Mutational analysis of an antibody Fv modelled against an N-acetyltransferase domain-containing protein

The target was an N-acetyltransferase domain-containing protein from Priestia koreensis.

Target sequence: MQSIHSSLDYFITTDQELFDQSFICDYLHNTSYWAKGRPYDVIQKSIHNSLSFGLFKGSPSNKKQVGFARLVTDQATFAYLADVFVVEVERGQGLGKWMVETVLTHPEISDIKRVMLVTNDAHDLYAQFGFTSLATPEKVMELKRQRP

Starting Fv, with heavy and light chains each numbered sequentially: VH: DVQLQESGPSLVKPSQTLSLTCSVTGDSVTTRFWSWIRKFPGNRLEYMGYVSFFGFAVYNPSLKSRISITRDTSKNQYYLDLNSVTTEDTATYYCANERGYYWGQGTLVTVSA VL: DIVLTQSPATLSVTPGNSVSLSCRASQSVKRFLHWYQQKSHESPRLLIKYISTLHSGIPSRFSGSGSGTDFTLSINSVETEDFGMYFCQQGRDYLPTFGGGTKLEIK

Predicted structure:
Amino acid sequence: MQSIHSSLDYFITTDQELFDQSFICDYLHNTSYWAKGRPYDVIQKSIHNSLSFGLFKGSPSNKKQVGFARLVTDQATFAYLADVFVVEVERGQGLGKWMVETVLTHPEISDIKRVMLVTNDAHDLYAQFGFTSLATPEKVMELKRQRP
Amino acid sequence: DVQLQESGPSLVKPSQTLSLTCSVTGDSVTTRFWSWIRKFPGNRLEYMGYVSFFGFAVYNPSLKSRISITRDTSKNQYYLDLNSVTTEDTATYYCANERGYYWGQGTLVTVSA
Amino acid sequence: DIVLTQSPATLSVTPGNSVSLSCRASQSVKRFLHWYQQKSHESPRLLIKYISTLHSGIPSRFSGSGSGTDFTLSINSVETEDFGMYFCQQGRDYLPTFGGGTKLEIK
């Protein structure tokens, strides 16, 4: 499934055959603050098992990947938005906001009652989409494991 | 009560830009997706595109080079601009919300010399 | 692109009889298939959403069925106010598209 930007030379796709796997892995492993050091095989497994979105400059026949996002989801009751990025040189054009809107309006996602995320520094971006801090954070529990 | 009303010219000359306004009452243009749909003389419906509640637009690929859908949140209106029209663009134009629960009455636009 | 093909193009029926209208998709649209009615000089109205869910205020003589690529709108005991155009629409993509329509007319 594909969305073409209305005025800029960019598109978003969920077709993972078009993804630049090395680009996604390099960015998450080396550049992201939240996934730094994540093994490449773990990244690839997460892409495959998620509803994943690639942001591309150009056209499908002449493309350069410049961003990514993924949803961990059953496409029915819950989604977790993860690994959202746009490369620094492409920021400032509203592409991040467009990608998040495209993710949240996917036909399988748009009626999901609960979408969650974690962010250190993008609260203002996600607040525009209606994300808020947890009303009752004590109801949310986690199991943290050390890497093997 | 949500109500939609189209307004604009009923006659446009070939090669000009068709510009229509949809006025929305009973809801805000920032709370829904708002669409333009047209019906040709042969009773075929075409979904032209929509503007989202965040202000992004999605267009029919067949119209991509000619279409613009925008909004004005202060006037609670959204707009259709269709460039370089031909007689094949003669149709009844509707504004509607994304779920098709609310439709304008439609406005016939004729493209003729 | 997902192409919706509706058949027949025109269907003539005597009021009181039942009819079925066909919509076929070029690829699966999953549950994202909707039906609209448009009477002469009126705006379209939503009849059925998600294959089979009747929209609020629509008479129970309307029903929808099908799956994947093949869908049917059924009208049990057609009434005189039912004549007009019927369109299927897919919502599987970010941009919805319509079928070519079926005209229901008096026999």
């Amino acid at each position: 499934m594909q969305s073409i930007h209305s005025s800029l030379d960019y598109f978003i796709t969920t077709d993972q055959e078009l993804f630049d796997q090395s680009f996604i892995c390099d960015y998450l492993h080396n550049t992201s603050y939240w996934a730094k050091g994540r093994p490449y095989d773990v990244i690839q497994k997460s892409i495959h098992n998620s509803l994943s979105f690639g942001l591309f400059k150009g056209s499908p026949s002449n493309k350069k990947q410049v961003g990514f996002a993924r949803l961990v989801t059953d496409q029915a009751t819950f989604a977790y938005l993860a690994d959202v990025f746009v490369v620094e040189v492409e920021r400032g054009q509203g592409l991040g906001k467009w990608m998040v809107e495209t993710v949240l309006t996917h036909p399988e996602i748009s009626d999901i009652k609960r979408v969650m995320l974690v962010t250190n520094d993008a609260h203002d971006l996600y607040a525009q989409f209606g994300f808020t801090s947890l009303a009752t954070p004590e109801k949310v529990m986690e199991l943290k494991r050390q890497r093997p | 009560d949500v109500q939609l009303q189209e307004s604009g010219p009923s006659l446009v000359k070939p090669s000009q830009t068709l510009s229509l306004t949809c006025s929305v009452t009973g809801d805000s243009v920032t709370t829904r997706f708002w669409s333009w749909i047209r019906k040709f003389p042969g009773n075929r419906l075409e979904y032209m595109g929509y503007v989202s509640f965040f202000g992004f637009a999605v267009y029919n690929p067949s119209l991509k080079s000619r279409i613009s859908i925008t909004r004005d949140t202060s006037k609670n209106q959204y707009y259709l601009d269709l460039n370089s029209v031909t007689t094949e663009d003669t149709a009844t134009y509707y504004c509607a919300n994304e779920r098709g629960y609310y439709w304008g009455q439609g406005t016939l636009v004729t493209v003729s010399a | 692109d997902i192409v919706l093909t509706q058949s027949p193009a025109t269907l003539s029926v005597t009021p009181g009889n039942s009819v079925s209208l066909s919509c076929r998709a070029s690829q699966s649209v999953k549950r994202f298939l909707h039906w609209y009615q448009q009477k002469s000089h009126e705006s379209p109205r939503l009849l059925i959403k998600y294959i089979s869910t009747l929209h609020s205020g629509i008479p129970s003589r309307f029903s929808g069925s099908g799956s994947g690529t093949d869908f049917t709108l059924s009208i049990n005991s057609v009434e005189t106010e039912d004549f007009g155009m019927y369109f299927c629409q897919q919502g599987r993509d970010y941009l919805p598209t319509f079928g070519g329509g079926t005209k229901l007319e008096i026999k």

All structures and binding outcomes described here came from computational prediction, and none was measured.

Step 1 introduced heavy F56Q and light D93I into the starting Fv, the first parent sequence, and predicted binding was much weaker. Heavy F56, in CDR-H2, had rested against the helical target residues K97, W98 and E101, whereas light D93, in CDR-L3, had only grazed target M1 and P107. The variant could not be placed reliably on the target, but loss of the aromatic ring beside a tryptophan and a lysine's aliphatic stem was a plausible cost. Neither mutation was kept.

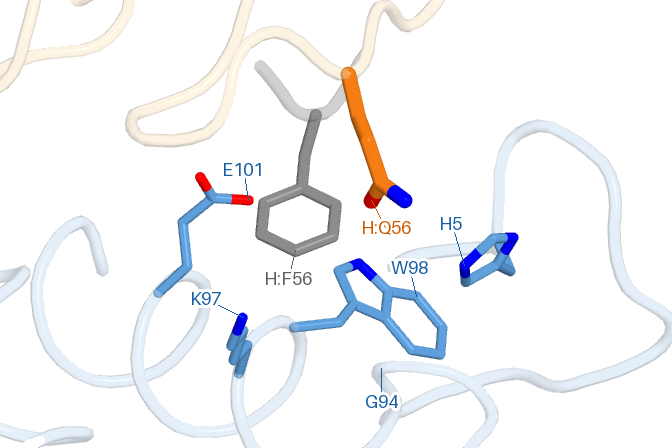
Heavy F56Q near target K97, W98 and E101, with the old side chain in gray, the new one in orange and target residues in blue. These views use one predicted model apiece and draw its polar contacts as dashes; the text follows the consensus of the predictions, so the two can differ.

Step 2 combined heavy F54D with light R92F and Y94N, and the modelled interface deteriorated sharply. Heavy F54 had lain against target K97, E101, Q128 and F129, where an aspartate might be repelled by the glutamate. Light Y94 had spanned target M1, S3, T102 and H106 and hydrogen-bonded to the T102 backbone, a reach that asparagine lacks. Light R92 had been peripheral. No dependable pose emerged, and the parent sequence was retained.

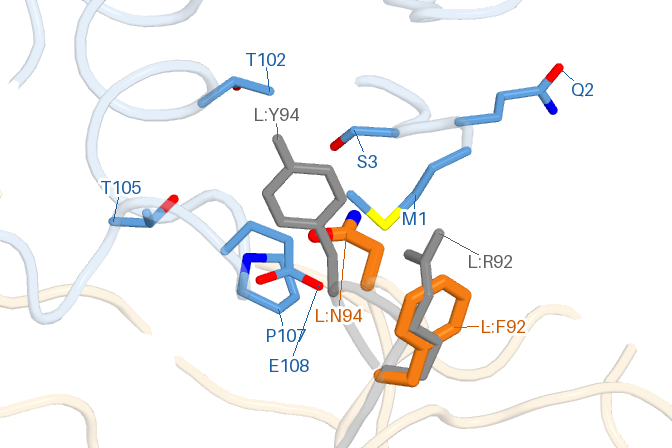
Light Y94N and R92F, overlaid on the parent pose, with target M1, S3, T102 and P107.

In step 3, light R92Y and Y94F were expected to reduce affinity greatly and were discarded. Phenylalanine kept the ring at light position 94 but lacked the hydroxyl, the likely hydrogen-bond donor to the target T102 backbone. Light R92 had only brushed target M1 and P107, although a tyrosine there could also have contributed to the loss.

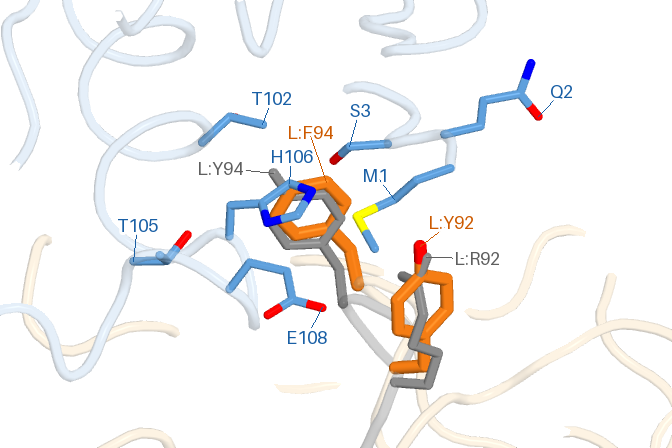
Light Y94F and R92Y beside target M1, S3, T102 and H106.

Heavy S52G and light Y94D, in step 4, made predicted binding far weaker. Glycine removed the hydroxyl of heavy S52, a hydrogen-bond partner of target E101, while aspartate put a short, charged group in place of the broadly contacting light Y94. Either loss might have sufficed, and the parent sequence stood.

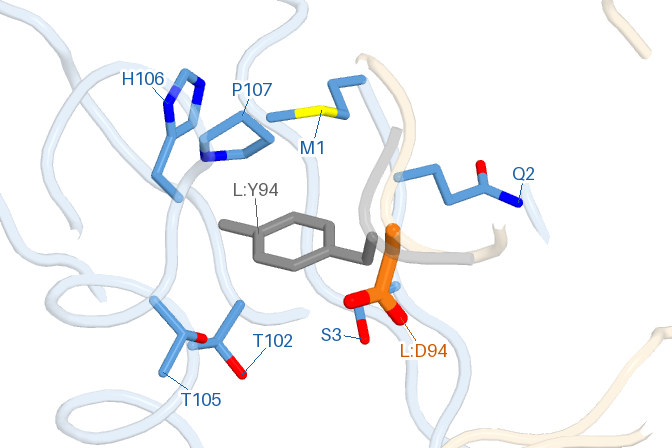
Light Y94D, superimposed on the parent pose, among target M1, S3, T102 and H106.

Step 5 paired heavy F54I with light K30Y, and the modelled interface deteriorated markedly. Light K30, in CDR-L1, had formed a salt bridge with target E108 that a neutral tyrosine could not supply. The β-branched isoleucine may also have fitted poorly where the backbone of heavy residue 54 had hydrogen-bonded to target E101. Both mutations were dropped.

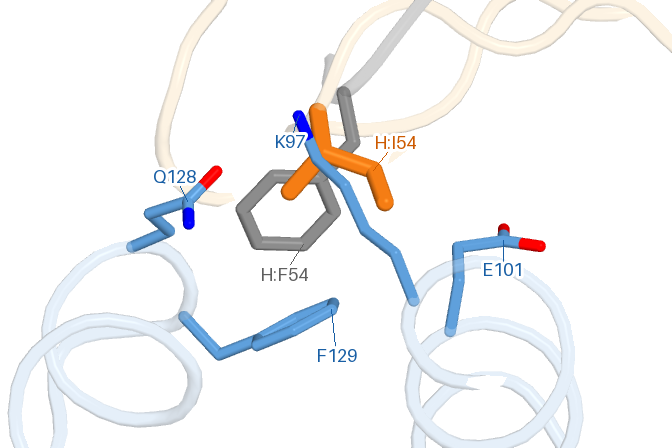
Heavy F54I with target K97, E101, Q128 and F129.

With heavy F56I and light R31S in step 6, predicted binding was again much weaker, and the variant was set aside. It lacked both the ring that had met target K97, W98 and E101 and the arginine that had made another salt bridge to target E108. The effects of packing and charge could not be separated.

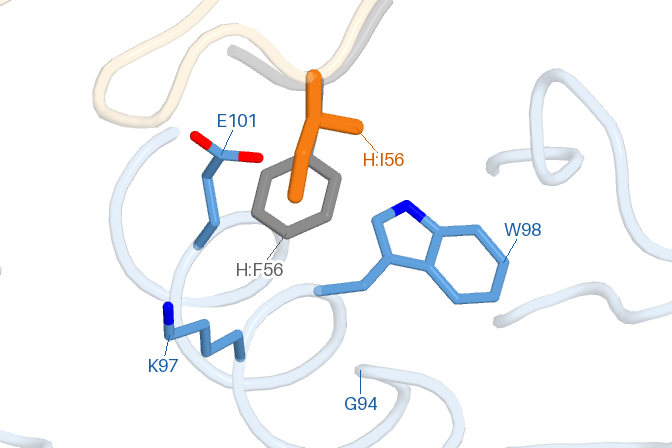
Heavy F56I next to target G94, K97, W98 and E101.

Step 7 tested heavy F54Y with light F32R and Y94K, a combination expected to reduce affinity severely. Light F32 had leaned on target P107 and E108, and light Y94 on the neighbouring patch around target T102. Exchanging both rings for flexible cations probably cost more than adding a hydroxyl to heavy F54, though no trustworthy pose was available to confirm this. The parent sequence was unchanged.

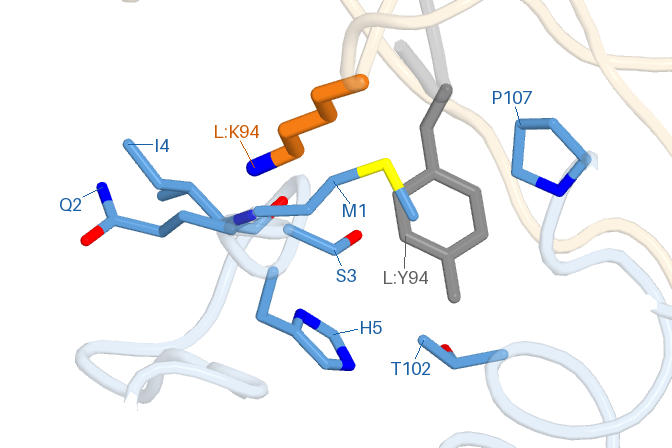
Light Y94K, placed on the parent pose, near target M1, S3, T102 and P107.

Step 8 introduced heavy F54N and light D93E, and predicted binding was stronger. Heavy N54 stayed against target K97 and F129 and hydrogen-bonded to E101, although it gave up the phenylalanine's packing with target E101 and Q128. A ring was therefore not required there, and a neutral amide may have suited this partly polar site. Light E93, like the aspartate before it, only skimmed target M1 and P107. Neither mutation was tested alone, and both entered the parent sequence.

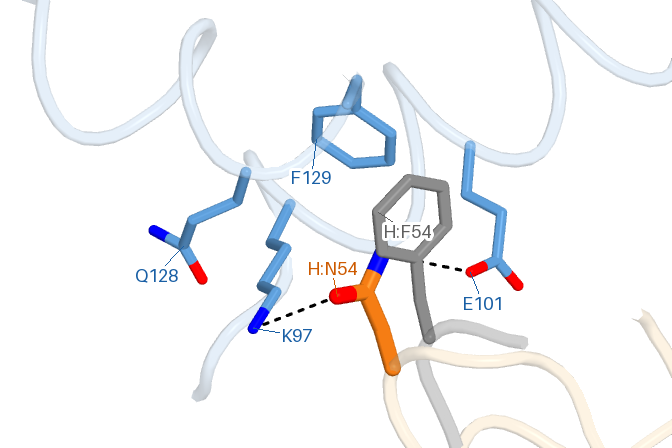
Heavy F54N alongside target K97, E101, Q128 and F129.

In step 9, heavy F53I and light G91L caused the modelled interface to deteriorate greatly and were not retained. Heavy F53 had contacted target F129, an aromatic pairing that isoleucine could not reproduce. Light G91 had been just within reach of target P107, so leucine may have crowded that spot or distorted CDR-L3.

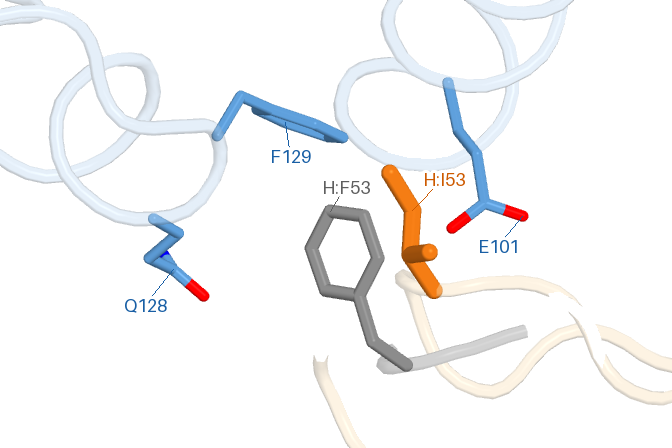
Heavy F53I, overlaid on the parent pose, with target E101, Q128 and F129.

Step 10 brought together heavy S52H, F56R and R99Q, and predicted binding became far weaker. Histidine may have been too bulky to replace the serine that bonded to target E101, and arginine at heavy position 56 would have put a positive charge near target K97. Heavy R99 had made only marginal contact with target S110 and D111 in this parent sequence, which was kept.

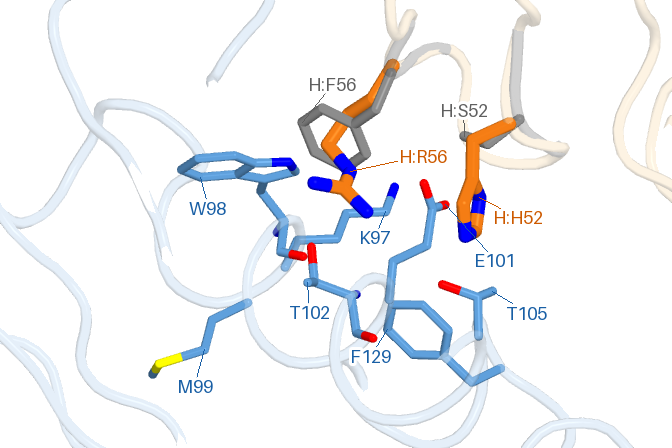
Heavy F56R and S52H, superimposed on the parent pose, near target K97, W98 and E101.

Heavy A57I with light K30E and R92D, in step 11, was expected to reduce affinity substantially. The charge reversal at light position 30 turned a salt-bridge partner of target E108 into a likely source of repulsion, and light D92 added further negative charge near the same target loop. Heavy A57 had scarcely reached target S6. None of these mutations was carried forward.

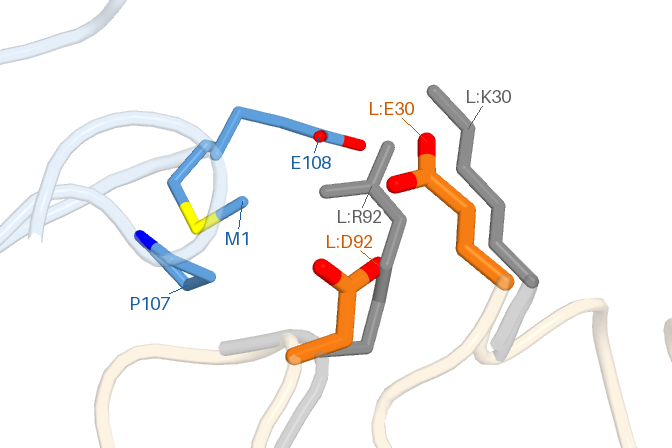
Light R92D and K30E, placed on the parent pose, with target M1, P107 and E108.

Step 12 comprised heavy F33Y and R99K and light R31T; the modelled interface deteriorated sharply, and the set was rejected. Heavy F33, in CDR-H1, had sat against target T105, where an added hydroxyl might not have fitted, while the lysine preserved the charge of heavy R99. Threonine removed the light R31 salt bridge to target E108, a liability shared with step 6.

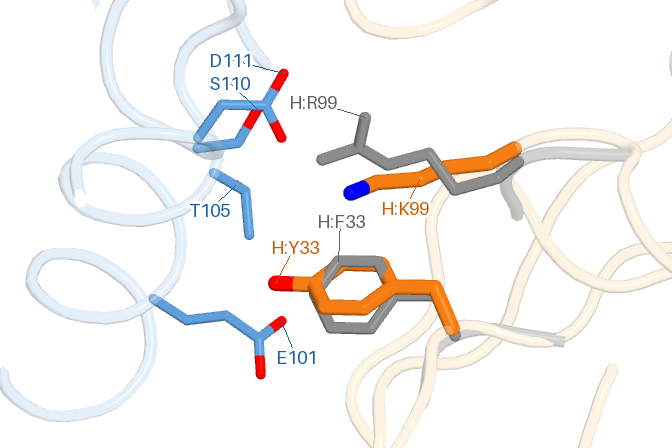
Heavy F33Y and R99K, overlaid on the parent pose, beside target E101, T105, S110 and D111.

After heavy F33S and R99K and light Y94Q in step 13, predicted binding was much weaker. Serine offered little surface to target T105, and glutamine was unlikely to match the tyrosine's coverage of target M1, Q2, S3, T102 and H106. The new contacts could not be established, and the parent sequence remained in place.

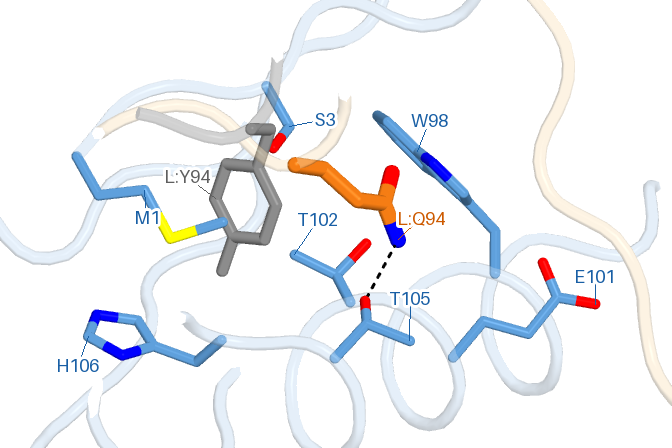
Light Y94Q among target M1, S3, T102 and H106.

Step 14 combined heavy F56Y with light R92K and Y94N and was expected to reduce affinity greatly. The first two mutations were conservative, keeping a ring by target W98 and a positive charge at the interface edge. Suspicion therefore fell mainly on the loss of light Y94 and its bond to the target T102 backbone, although that mutation was not isolated. The variant was discarded.

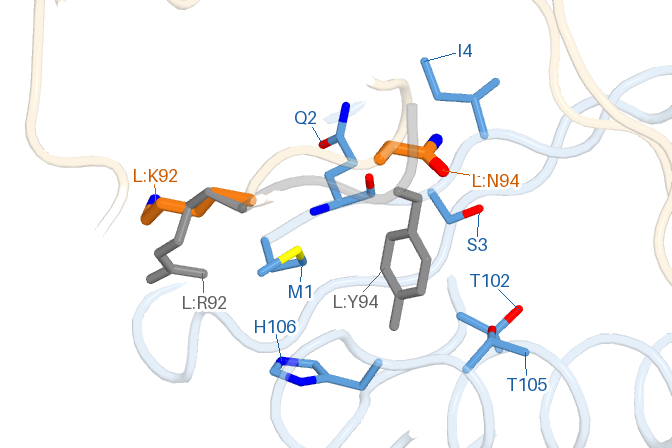
Light Y94N and R92K, superimposed on the parent pose, with target M1, Q2, S3, T102 and H106.

In step 15, heavy F33H, N54M and V58N were introduced, and the modelled interface improved. Heavy M54 regained packing with target E101 and Q128, kept K97 and F129, and hydrogen-bonded to E101 through its backbone, suggesting that a flexible, unbranched side chain followed this surface well. Heavy H33 touched target E101 and T105 only lightly, and heavy N58 grazed target S3 as valine had. Packing against target E101 also passed from heavy F56 to heavy F53. All three mutations joined the parent sequence, with their individual shares unresolved.

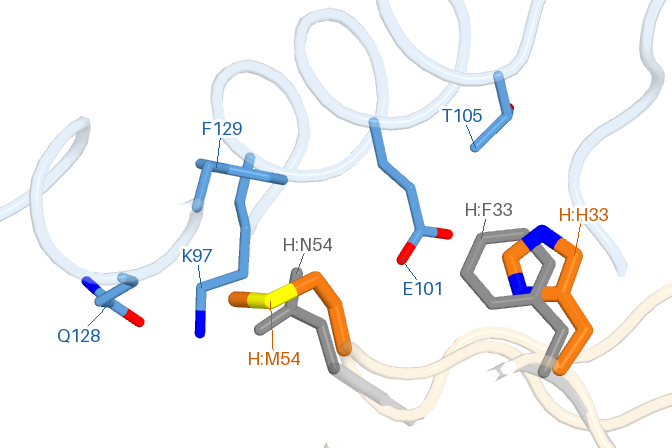
Heavy N54M and F33H with target K97, E101, T105, Q128 and F129.

Heavy T31S and F53R, in step 16, gave far weaker predicted binding and were not adopted. Heavy F53 had been seated against target E101 and F129, while heavy T31 had no consistent contact with the target. Without a reliable pose, the contacts did not establish why this pair fared so poorly.

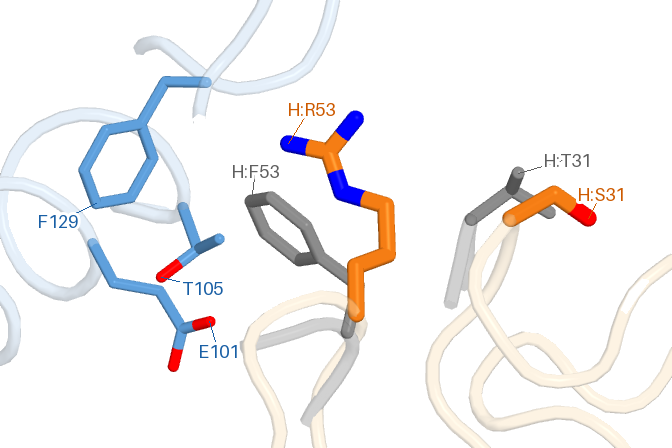
Heavy F53R and T31S, placed on the parent pose, near target E101, T105 and F129.

Step 17 combined heavy F53R with heavy E98W and R99K, and predicted binding was stronger. In place of the ring's packing, heavy R53 hydrogen-bonded to the target Q128 backbone and, through its own backbone, to target E101. In CDR-H3, heavy W98 lay against target T105, whereas the glutamate had made no stable contact. Heavy K99 kept the salt bridge to target D111 that arginine had made in this parent sequence and added a hydrogen bond to target S110. Heavy H33 now pressed against target E101 and bonded to T105, which light Y94 also reached. The contrast with step 16 suggested that the outcome of heavy F53R depended on its accompanying mutations. All three were kept.

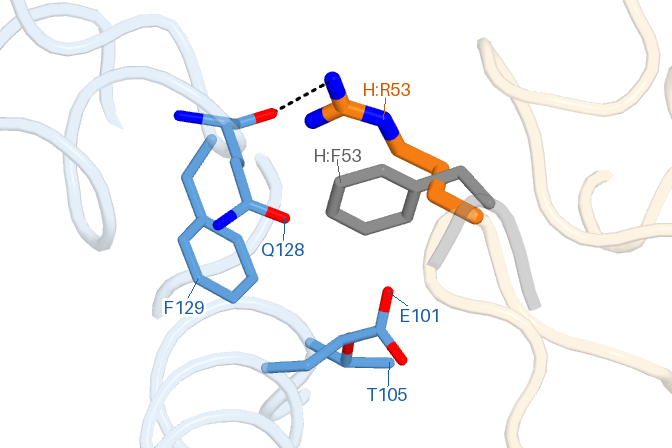
Heavy F53R beside target E101, T105, Q128 and F129.

The step 17 variant was the best design overall, with a confidently modelled interface and far stronger predicted binding than the starting Fv. It carried heavy F33H, F53R, F54M, V58N, E98W and R99K, together with light D93E.

Final sequence: VH: DVQLQESGPSLVKPSQTLSLTCSVTGDSVTTRHWSWIRKFPGNRLEYMGYVSRMGFANYNPSLKSRISITRDTSKNQYYLDLNSVTTEDTATYYCANWKGYYWGQGTLVTVSA VL: DIVLTQSPATLSVTPGNSVSLSCRASQSVKRFLHWYQQKSHESPRLLIKYISTLHSGIPSRFSGSGSGTDFTLSINSVETEDFGMYFCQQGREYLPTFGGGTKLEIK

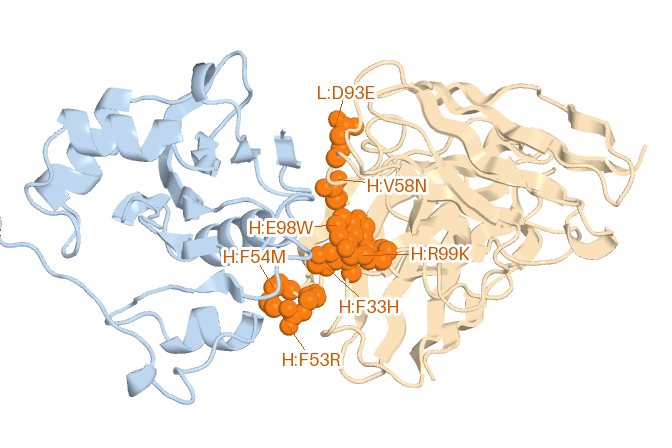
The whole final complex, with the target in pale blue, the binder in pale orange and side chains that differ from the start as orange spheres.

Overall, the predictions favored a binder that covered the target's helical surface while giving its acidic residues polar partners. In CDR-H2, this meant a small hydroxyl at heavy position 52 for target E101, a flexible nonpolar side chain at heavy 54 for target K97 through to the Q128 and F129 patch, and phenylalanine at heavy 56 for target K97 and W98. Histidine at heavy 33 and tryptophan at heavy 98 engaged target T105, while heavy K99 and light Y50 met target D111. Arginine at heavy 53 was favored only in the company of heavy W98 and K99.

On the light chain, the predictions favored cations at positions 30 and 31 for target E108, a ring at 32 against target P107, and tyrosine at 94 between the target's N-terminal residues and T102. Every variant that replaced heavy S52 or F56, or light K30, R31, F32 or Y94, had much weaker predicted binding. Those replacements were thus the ones to avoid, with the caution that each was tested only alongside other mutations.